# Side-chain swaps in a minibinder against a CENP-V/GFA domain protein

The target was a CENP-V/GFA domain-containing protein from Alphaproteobacteria.

Target sequence: MINVGGEMSLRAQCACRSVSIELARDPVRCFVCHCDYCQRLTGSFGSAVAIFREQDVLAMSGDGIEFEPNMPKWPGLNKYVCPKCYSNVHWVNPKAFPGMRLVSLGCLDDPSAFKLARTVQNQYRPTWCPQLDATEAFEAYPE

Starting binder sequence: FSKLEKRHFKHLVQILGEEDTLDVLREIFAKMGLSKEVIEQIVENAKQGNYDEAFRLIDSLPN

Structure prediction before any mutation:
């Protein structure tokens, strides 16, 4: 637990703990996307994400690799991946999430600390995945 | 610097909610050096659903 100007910090780590990111305060929001890309990306029901403002990033540690995945719908997405365990720890998308740092919720030291605000793209949610406990749920992206 | 599009704004509203989305945008525009008056003009149009006018104002901003 690190005290920075009287504030407590948060940490997210990859599975092997060699890559990490430190955040100055709680995420703005946590959400889950159930779209088919997020299902394939995670090999699961979707992607669970904690959203931070870029200014709240205190440090990045380890020898992560940045790369831009082939995502025609979301150009400019830049992922920060652990080369040893392939965890997708954090990323940015300046067009869709300007000024924000996105972190895989499961990489936080305590992912249970935060409530889900939104689930999106529920039209793709697998039938074996129940509706998650979130404040709001959306079937599709807005028009 | 980065150009904000209507579809990305609407997507962000779905993820964050309108109030938090507008707060993020205020911060970004202030960091770009926009006056408080211009920022609130953009935000007020967005709150009222006048997205064409809000994005017209955004598109008129210098790089």
């Amino acid at each position: 637990m690190i005290n920075v100007g009287g504030e407590m910090s948060l940490r997210a780590q990859c599975a092997c703990r060699s890559v990490s990111i430190e955040l100055a305060r709680d995420p703005v929001r946590c959400f889950v996307c159930h779209c088919d890309y997020c299902q394939r990306l995670t090999g699961s029901f979707g992607s669970a994400v904690a959203i931070f403002r870029e200014q709240d990033v205190l440090a990045m540690s380890g020898d992560g690799i940045e790369f831009e995945p082939n995502m025609p719908k979301w150009p400019g997405l830049n992922k920060y991946v652990c080369p040893k365990c392939y965890s997708n720890v954090h990323w940015v998308n300046p067009k869709a999430f300007p000024g924000m740092r996105l972190v895989s919720l499961g990489c936080l030291d305590d992912p249970s600390a935060f409530k889900l605000a939104r689930t999106v793209q529920n039209q793709y949610r697998p039938t074996w995945c129940p509706q998650l406990d979130a404040t709001e749920a959306f079937e599709a992206y807005p028009e | 610097f980065s150009k904000l599009e209507k579809r990305h704004f609407k997507h962000l509203v779905q993820i964050l909610g309108e109030e938090d989305t507008l707060d993020v945008l205020r911060e970004i525009f202030a960091k770009m050096g926009l006056s408080k008056e211009v920022i609130e003009q953009i935000v007020e149009n967005a709150k009222q659903g006048n997205y064409d006018e809000a994005f017209r104002l955004i598109d008129s901003l210098p790089n």

All structures and changes in binding described here were computed, and none was measured.

## Design 1: I to V at position 15, E to Q at 27, I to V at 28

These binder swaps left predicted binding essentially unchanged, so the starting design remained the reference. The shorter V15 kept touching target F31 but lost F97 and V120. Binder Q27 replaced a salt bridge to target R53 with a hydrogen bond and lost the bond to target Q55, while V28 still met target P98. The remaining contacts apparently sufficed.

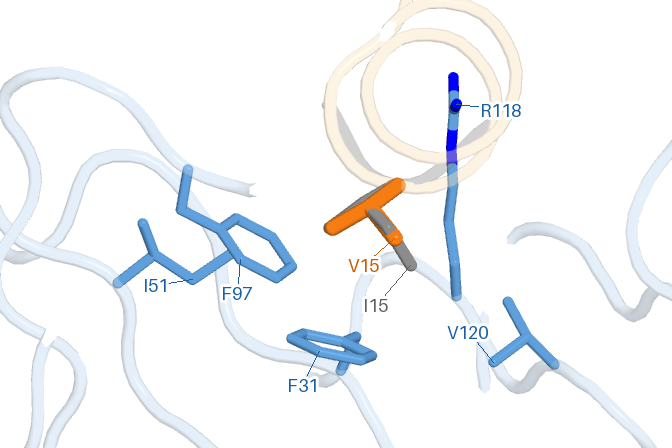
I to V at position 15 near target F31, F97 and V120, with the old side chain gray, the new one orange and target residues blue. Dashes in these pictures mark polar contacts in a single prediction; the discussion ignores those that don't recur across predictions.

## Design 2: R to F at position 7, H to F at 11

Predicted binding improved, and this design became the reference. Binder R7 had only grazed target K73, whereas F7 lay against K73, W74, Y141 and P142. Binder F11 kept the histidine's contacts with target W74, F97 and Y141 and added V120 and P142. Nonpolar rings probably suited this largely aromatic surface, though the gain could not be assigned to either swap alone.

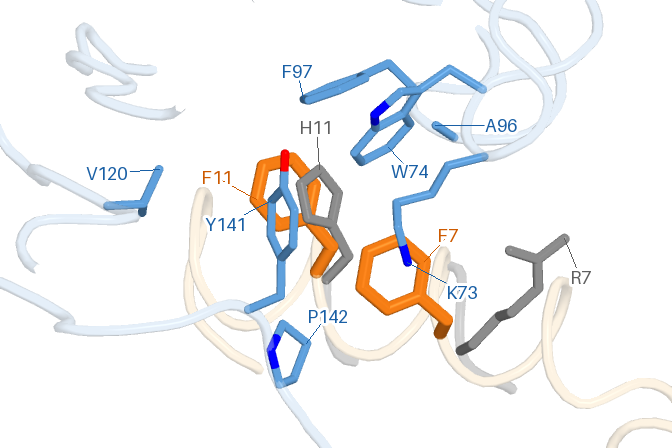
R to F at position 7 and H to F at 11, with target K73, W74, F97, Y141 and P142.

## Design 3: K to E at position 10, F to Y at 11, I to L at 15

The calculation strongly disfavored this set, and it was dropped. The binder could no longer be placed reliably. In the reference, K10 had hydrogen-bonded to the backbone of target E143, and F11 and I15 had both met target F97. A negative charge near E143, a buried hydroxyl or altered branching could each have been responsible.

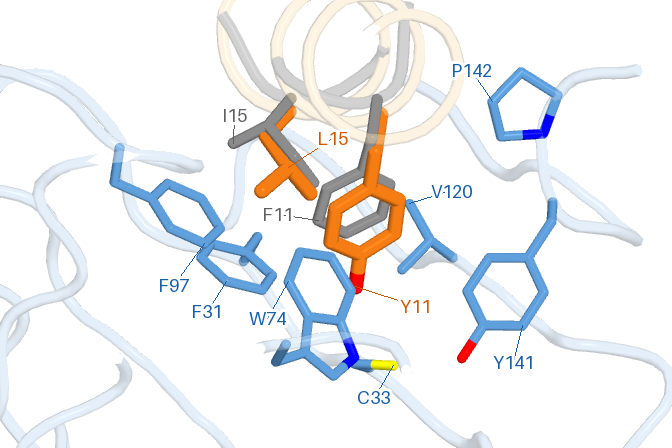
F to Y at position 11 and I to L at 15, with target F31, W74, F97 and Y141.

## Design 4: F to W at position 7, I to W at 15

This pair scored far below the reference and was not kept. Binder F7 had rested against target K73, W74, Y141 and P142, and I15 against target F31 and F97. The variant had no dependable binding geometry, so crowding by the larger rings remained only a plausible explanation.

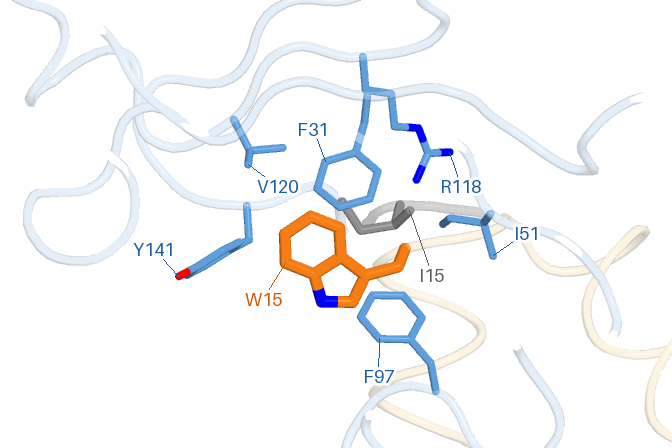
I to W at position 15, with target F31, I51, F97 and V120.

## Design 5: K to R at position 47

Predicted binding was about the same, and the reference stood. Neither side chain, on the binder's third helix, made lasting contact with the target, and the swap preserved the positive charge.

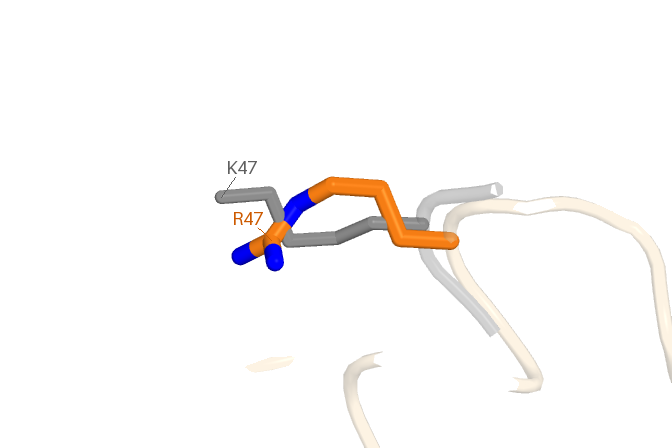
K to R at position 47, with no target residue close enough to draw.

## Design 6: F to W at position 11, L to K at 16

These swaps were expected to hurt badly and were discarded. No trustworthy arrangement of the complex emerged. Binder F11 had sat among the target's aromatic rings, while L16 had touched target R29 and M100 and bonded to R29 through its backbone. Tryptophan may have been too large, or lysine may have been repelled by the arginine.

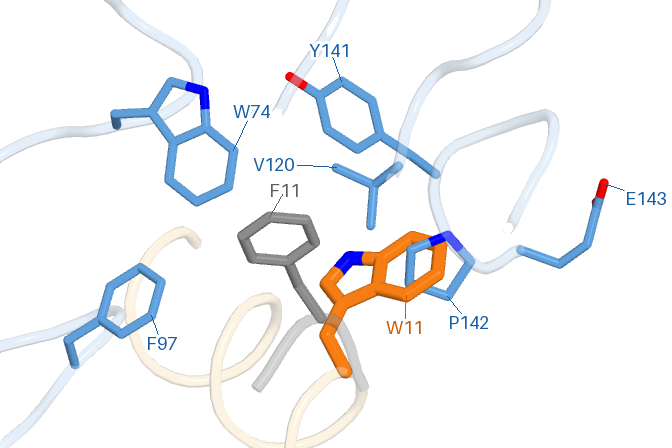
F to W at position 11, the variant laid onto the earlier design's pose, with target W74, F97, V120 and Y141.

## Design 7: Q to F at position 14, L to F at 16, E to Y at 27

Predicted binding was sharply reduced, leaving the reference in place. The variant's position on the target was too uncertain to reveal new contacts. Binder Q14 had hydrogen-bonded to the backbone of target A140, L16 had lain against target R29 and M100, and E27 had paired with target R53. Lost polar interactions, added bulk or both could have accounted for the drop.

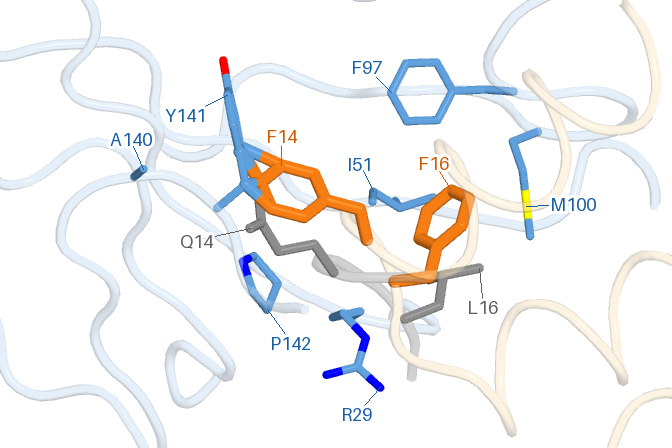
Q to F at position 14 and L to F at 16, with target R29, M100, A140 and Y141.

## Design 8: E to S at position 18

The modelled interaction got much stronger, making this the new reference. Binder E18, in the loop after the first helix, had no stable partner, but S18 hydrogen-bonded to target R29. The binder's T21 and I15 backbone also engaged R29, and its F11 gained target F31 while losing V120. Removing the long glutamate may have let the loop settle closer, which could have mattered more than the serine's own bond.

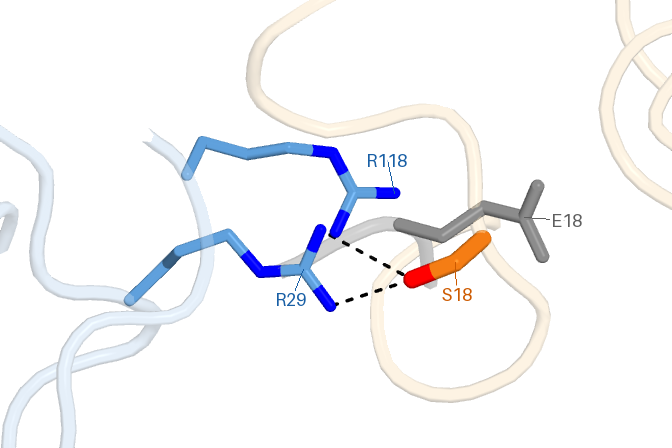
E to S at position 18, the old binder laid onto the new pose, with target R29 and R118.

## Design 9: K to E at position 3

The swap was heavily disfavored, and the reference was retained. Neither residue at this site, early in the binder's first helix, touched the target consistently. Elsewhere, contacts shifted both ways: binder F7 lost target K73, for example, while binder L12 gained target M100. The contacts did not explain so large a drop.

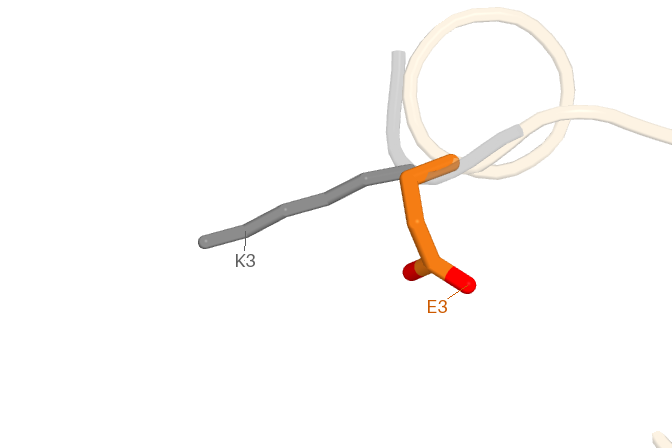
K to E at position 3, with no target residue within drawing range.

## Design 10: K to E at position 3, F to M at 9, F to Y at 55

This combination scored above the reference and replaced it, carrying all three swaps forward. Binder positions 3 and 9 had no lasting target contact before or after, and Y55, on the fourth helix, met target P142 as F55 had. Binder F11 regained target V120 and S18 added a hydrogen bond to target R118, while binder Y51 lost target E136.

Since E3 alone had been strongly disfavored, its effect seemed to depend on the accompanying swaps. The contributions of M9 and Y55 could not be separated.

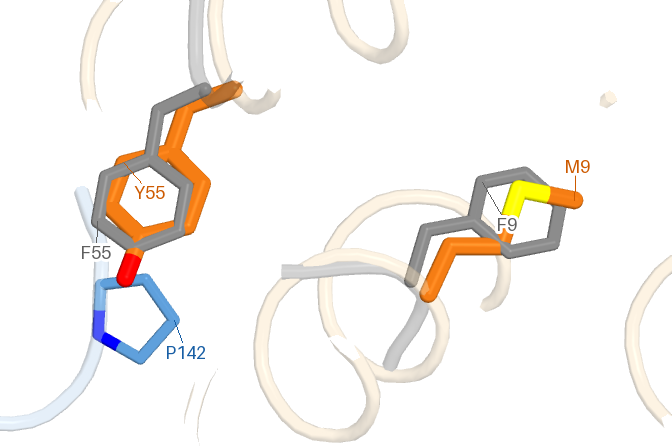
F to Y at position 55 and F to M at 9, with target P142.

## Design 11: S to G at position 18, T to S at 21

The calculation had no clear preference, so the reference stayed. Binder G18 gave up the hydrogen bonds to target R29 and R118, while S21 kept the threonine's interactions with R29. The backbone of binder G17 picked up R118, perhaps in compensation. The tolerance for glycine suggested that small size mattered more at position 18 than a hydroxyl.

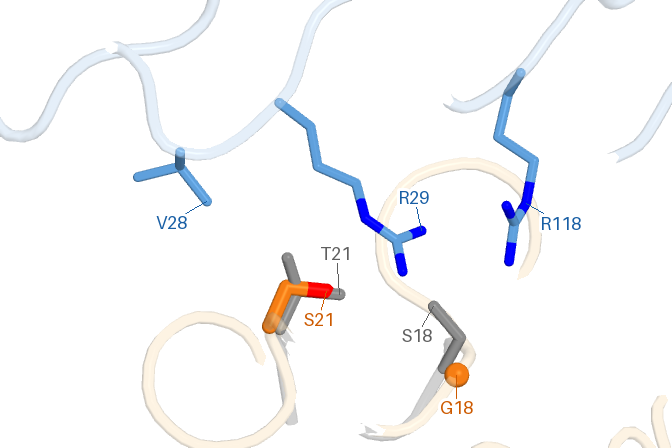
S to G at position 18 and T to S at 21, with target V28, R29 and R118.

## Design 12: E to M at position 27

Predicted binding was reduced, and the swap was set aside. Binder E27, on the second helix, had formed a salt bridge with target R53, whereas methionine only brushed target P98 and M100. Such slight nonpolar contact probably could not replace a polar partner for the arginine.

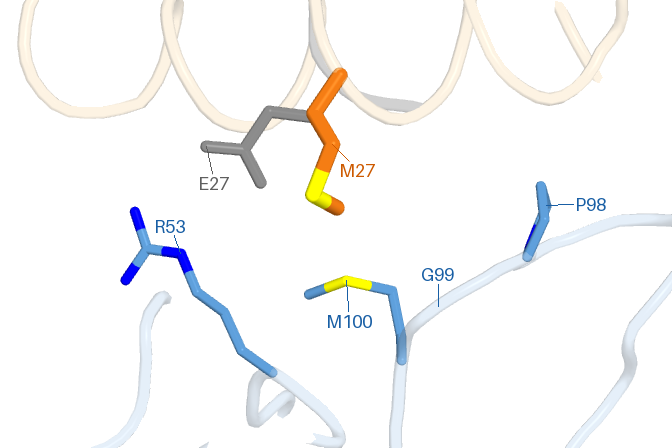
E to M at position 27, with target R53, P98 and M100.

## Design 13: L to M at position 4

This design scored about level with the reference and was not adopted. Binder M4 lay against target K73 and P75 just as leucine had, suggesting that either medium-sized nonpolar side chain could serve.

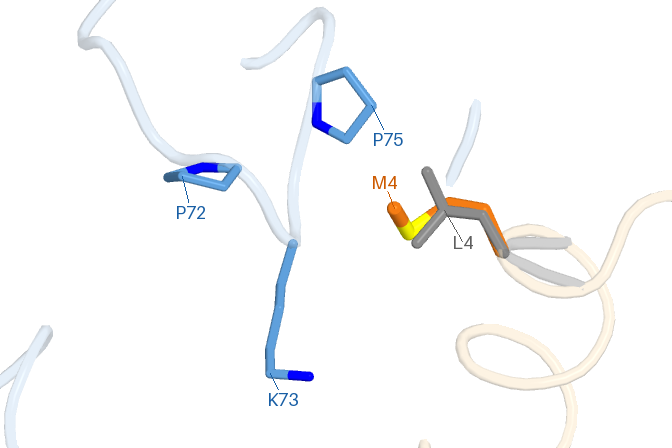
L to M at position 4, with target P72, K73 and P75.

## Design 14: F to G at position 7, Y to F at 55

The modelled interaction got weaker, and neither swap was kept. Binder F7 had covered target K73, W74 and Y141, but glycine scarcely reached Y141. Position 55 met target P142 with either ring, although binder Y51 lost its bond to target R118. Glycine, which removes the ring and tends to destabilize helices, was the likelier cause, but it was not tested alone.

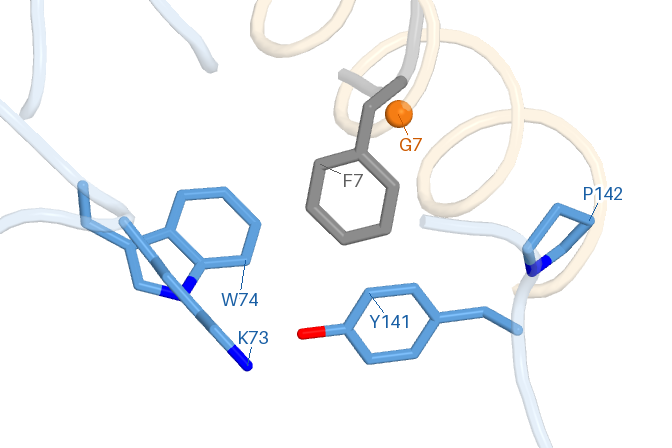
F to G at position 7, with target K73, W74, Y141 and P142.

## Design 15: F to H at position 11, E to K at 37

The pair was disfavored by the calculation, and the reference held. Binder H11 retained target W74, F97 and Y141 and hydrogen-bonded to Y141, but lost F31 and V120. Binder position 37 had no steady partner either way. The smaller, more polar ring probably filled the pocket less well, though an effect of the charge reversal could not be excluded.

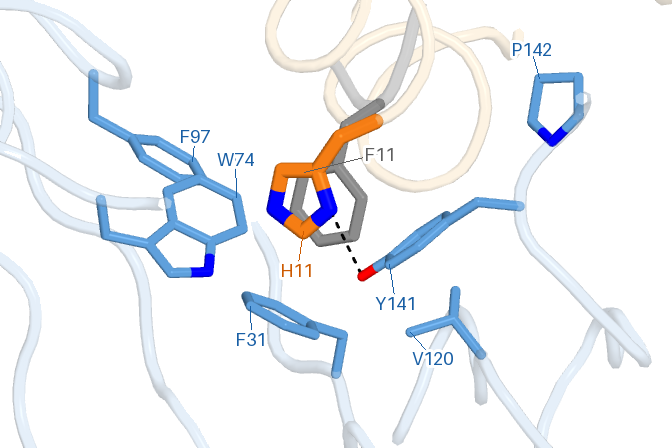
F to H at position 11, with target F31, W74, F97, V120 and Y141.

## Design 16: F to Y at position 7, L to F at 12

Predicted binding fell steeply, and both swaps were dropped. Binder Y7 kept the same partners as F7. Binder L12 had touched only target F97, whereas F12 also reached W74 and A96. Meanwhile, binder F11 lost target F97 and V120. The new ring at position 12 may have displaced its neighbor, although the tyrosine hydroxyl could also have carried a cost.

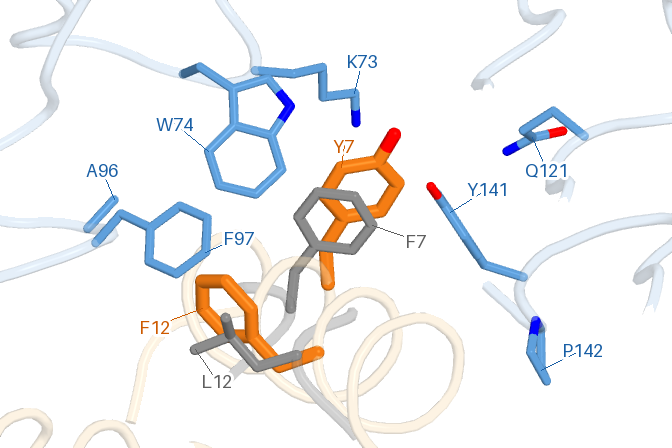
F to Y at position 7 and L to F at 12, with target K73, W74, A96, F97 and Y141.

## Design 17: E to P at position 27

This swap was expected to hurt and was not carried forward. The salt bridge to target R53 vanished, and proline made no lasting contact in its place. Binder S18 and T21 also lost hydrogen bonds to target R118 and R29, respectively. As with methionine, leaving R53 without its partner was a likely cause, and proline may also have distorted the helix.

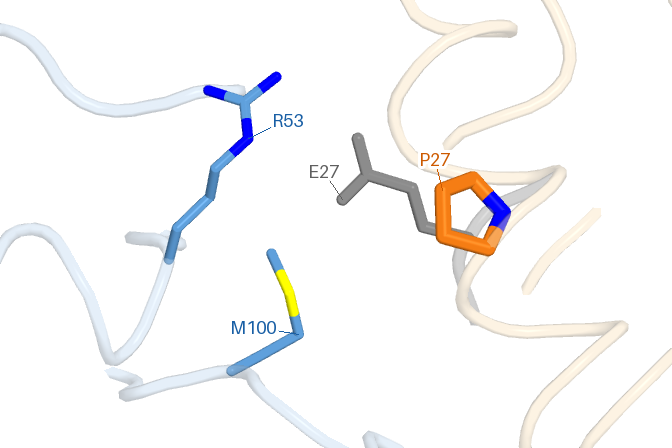
E to P at position 27, with target R53 and M100.

## Design 18: H to Q at position 8, K to V at 10, Q to Y at 14

The design scored far below the reference, which was retained. Binder Q8 preserved the histidine's contacts, including a hydrogen bond to the backbone of target K73. Binder V10 lost the bond to the backbone of target E143 and only skimmed Y141 and P142. Binder Y14 lay against target F138, Y141 and P142 but lost V120 and the bond to the A140 backbone. Losing these polar links to the target's C-terminal stretch was a plausible cause, though no swap was isolated.

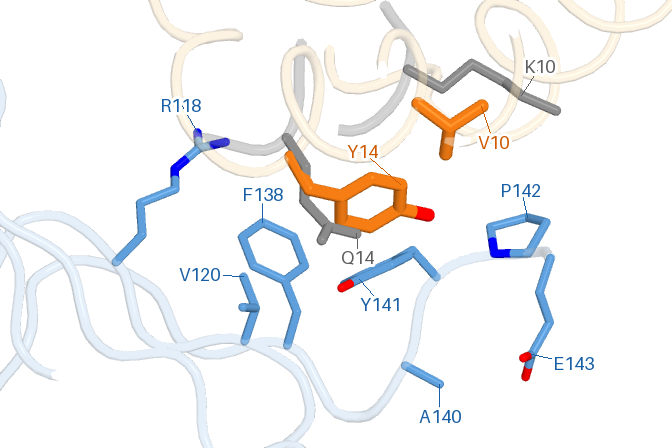
Q to Y at position 14 and K to V at 10, with target F138, A140, Y141, P142 and E143.

## The final design

Design 10 was the best overall, with predicted binding far above the start and a confidently modelled interface. It carried K to E at position 3, R to F at 7, F to M at 9, H to F at 11, E to S at 18 and F to Y at 55.

Final binder sequence: FSELEKFHMKFLVQILGSEDTLDVLREIFAKMGLSKEVIEQIVENAKQGNYDEAYRLIDSLPN

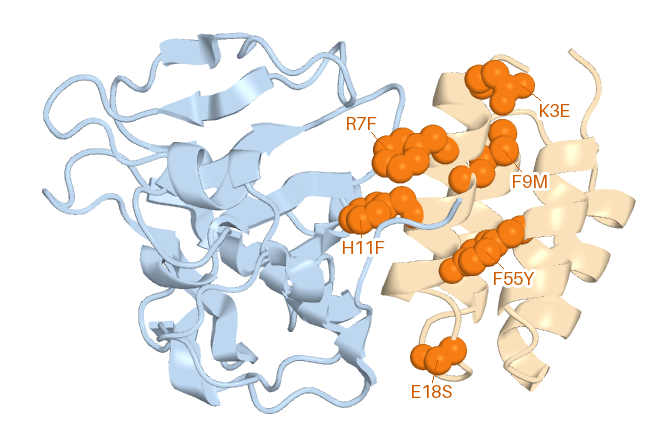
The whole final complex, with the target pale blue, the binder pale orange and side chains that differ from the start as orange spheres.

## What the predictions favored

The binder's first helix carried most of the interface. The predictions favored phenylalanine at positions 7 and 11, against target W74 and Y141, with F11 also reaching F31, F97 and V120. Aliphatic side chains at binder positions 4, 12, 15 and 16 completed this face, with methionine tolerated at 4 and valine at 15.

Around that core, the favored design made polar contacts. Binder H8, K10 and Q14 hydrogen-bonded to the target backbone, and binder D20 and T21 engaged target R29. Position 18 did best with a small residue. Position 27 called for a partner to target R53, either glutamate or, in one combination, glutamine.

The calculations argued against methionine or proline at 27, and against combinations that added bulk at 11, 12, 14, 15 or 16, replaced K10 or removed the ring at 7. Those combinations left the blame for individual swaps uncertain. Position 3 showed that even a residue without steady target contact could alter predicted binding, and had to be judged together with the rest of the sequence.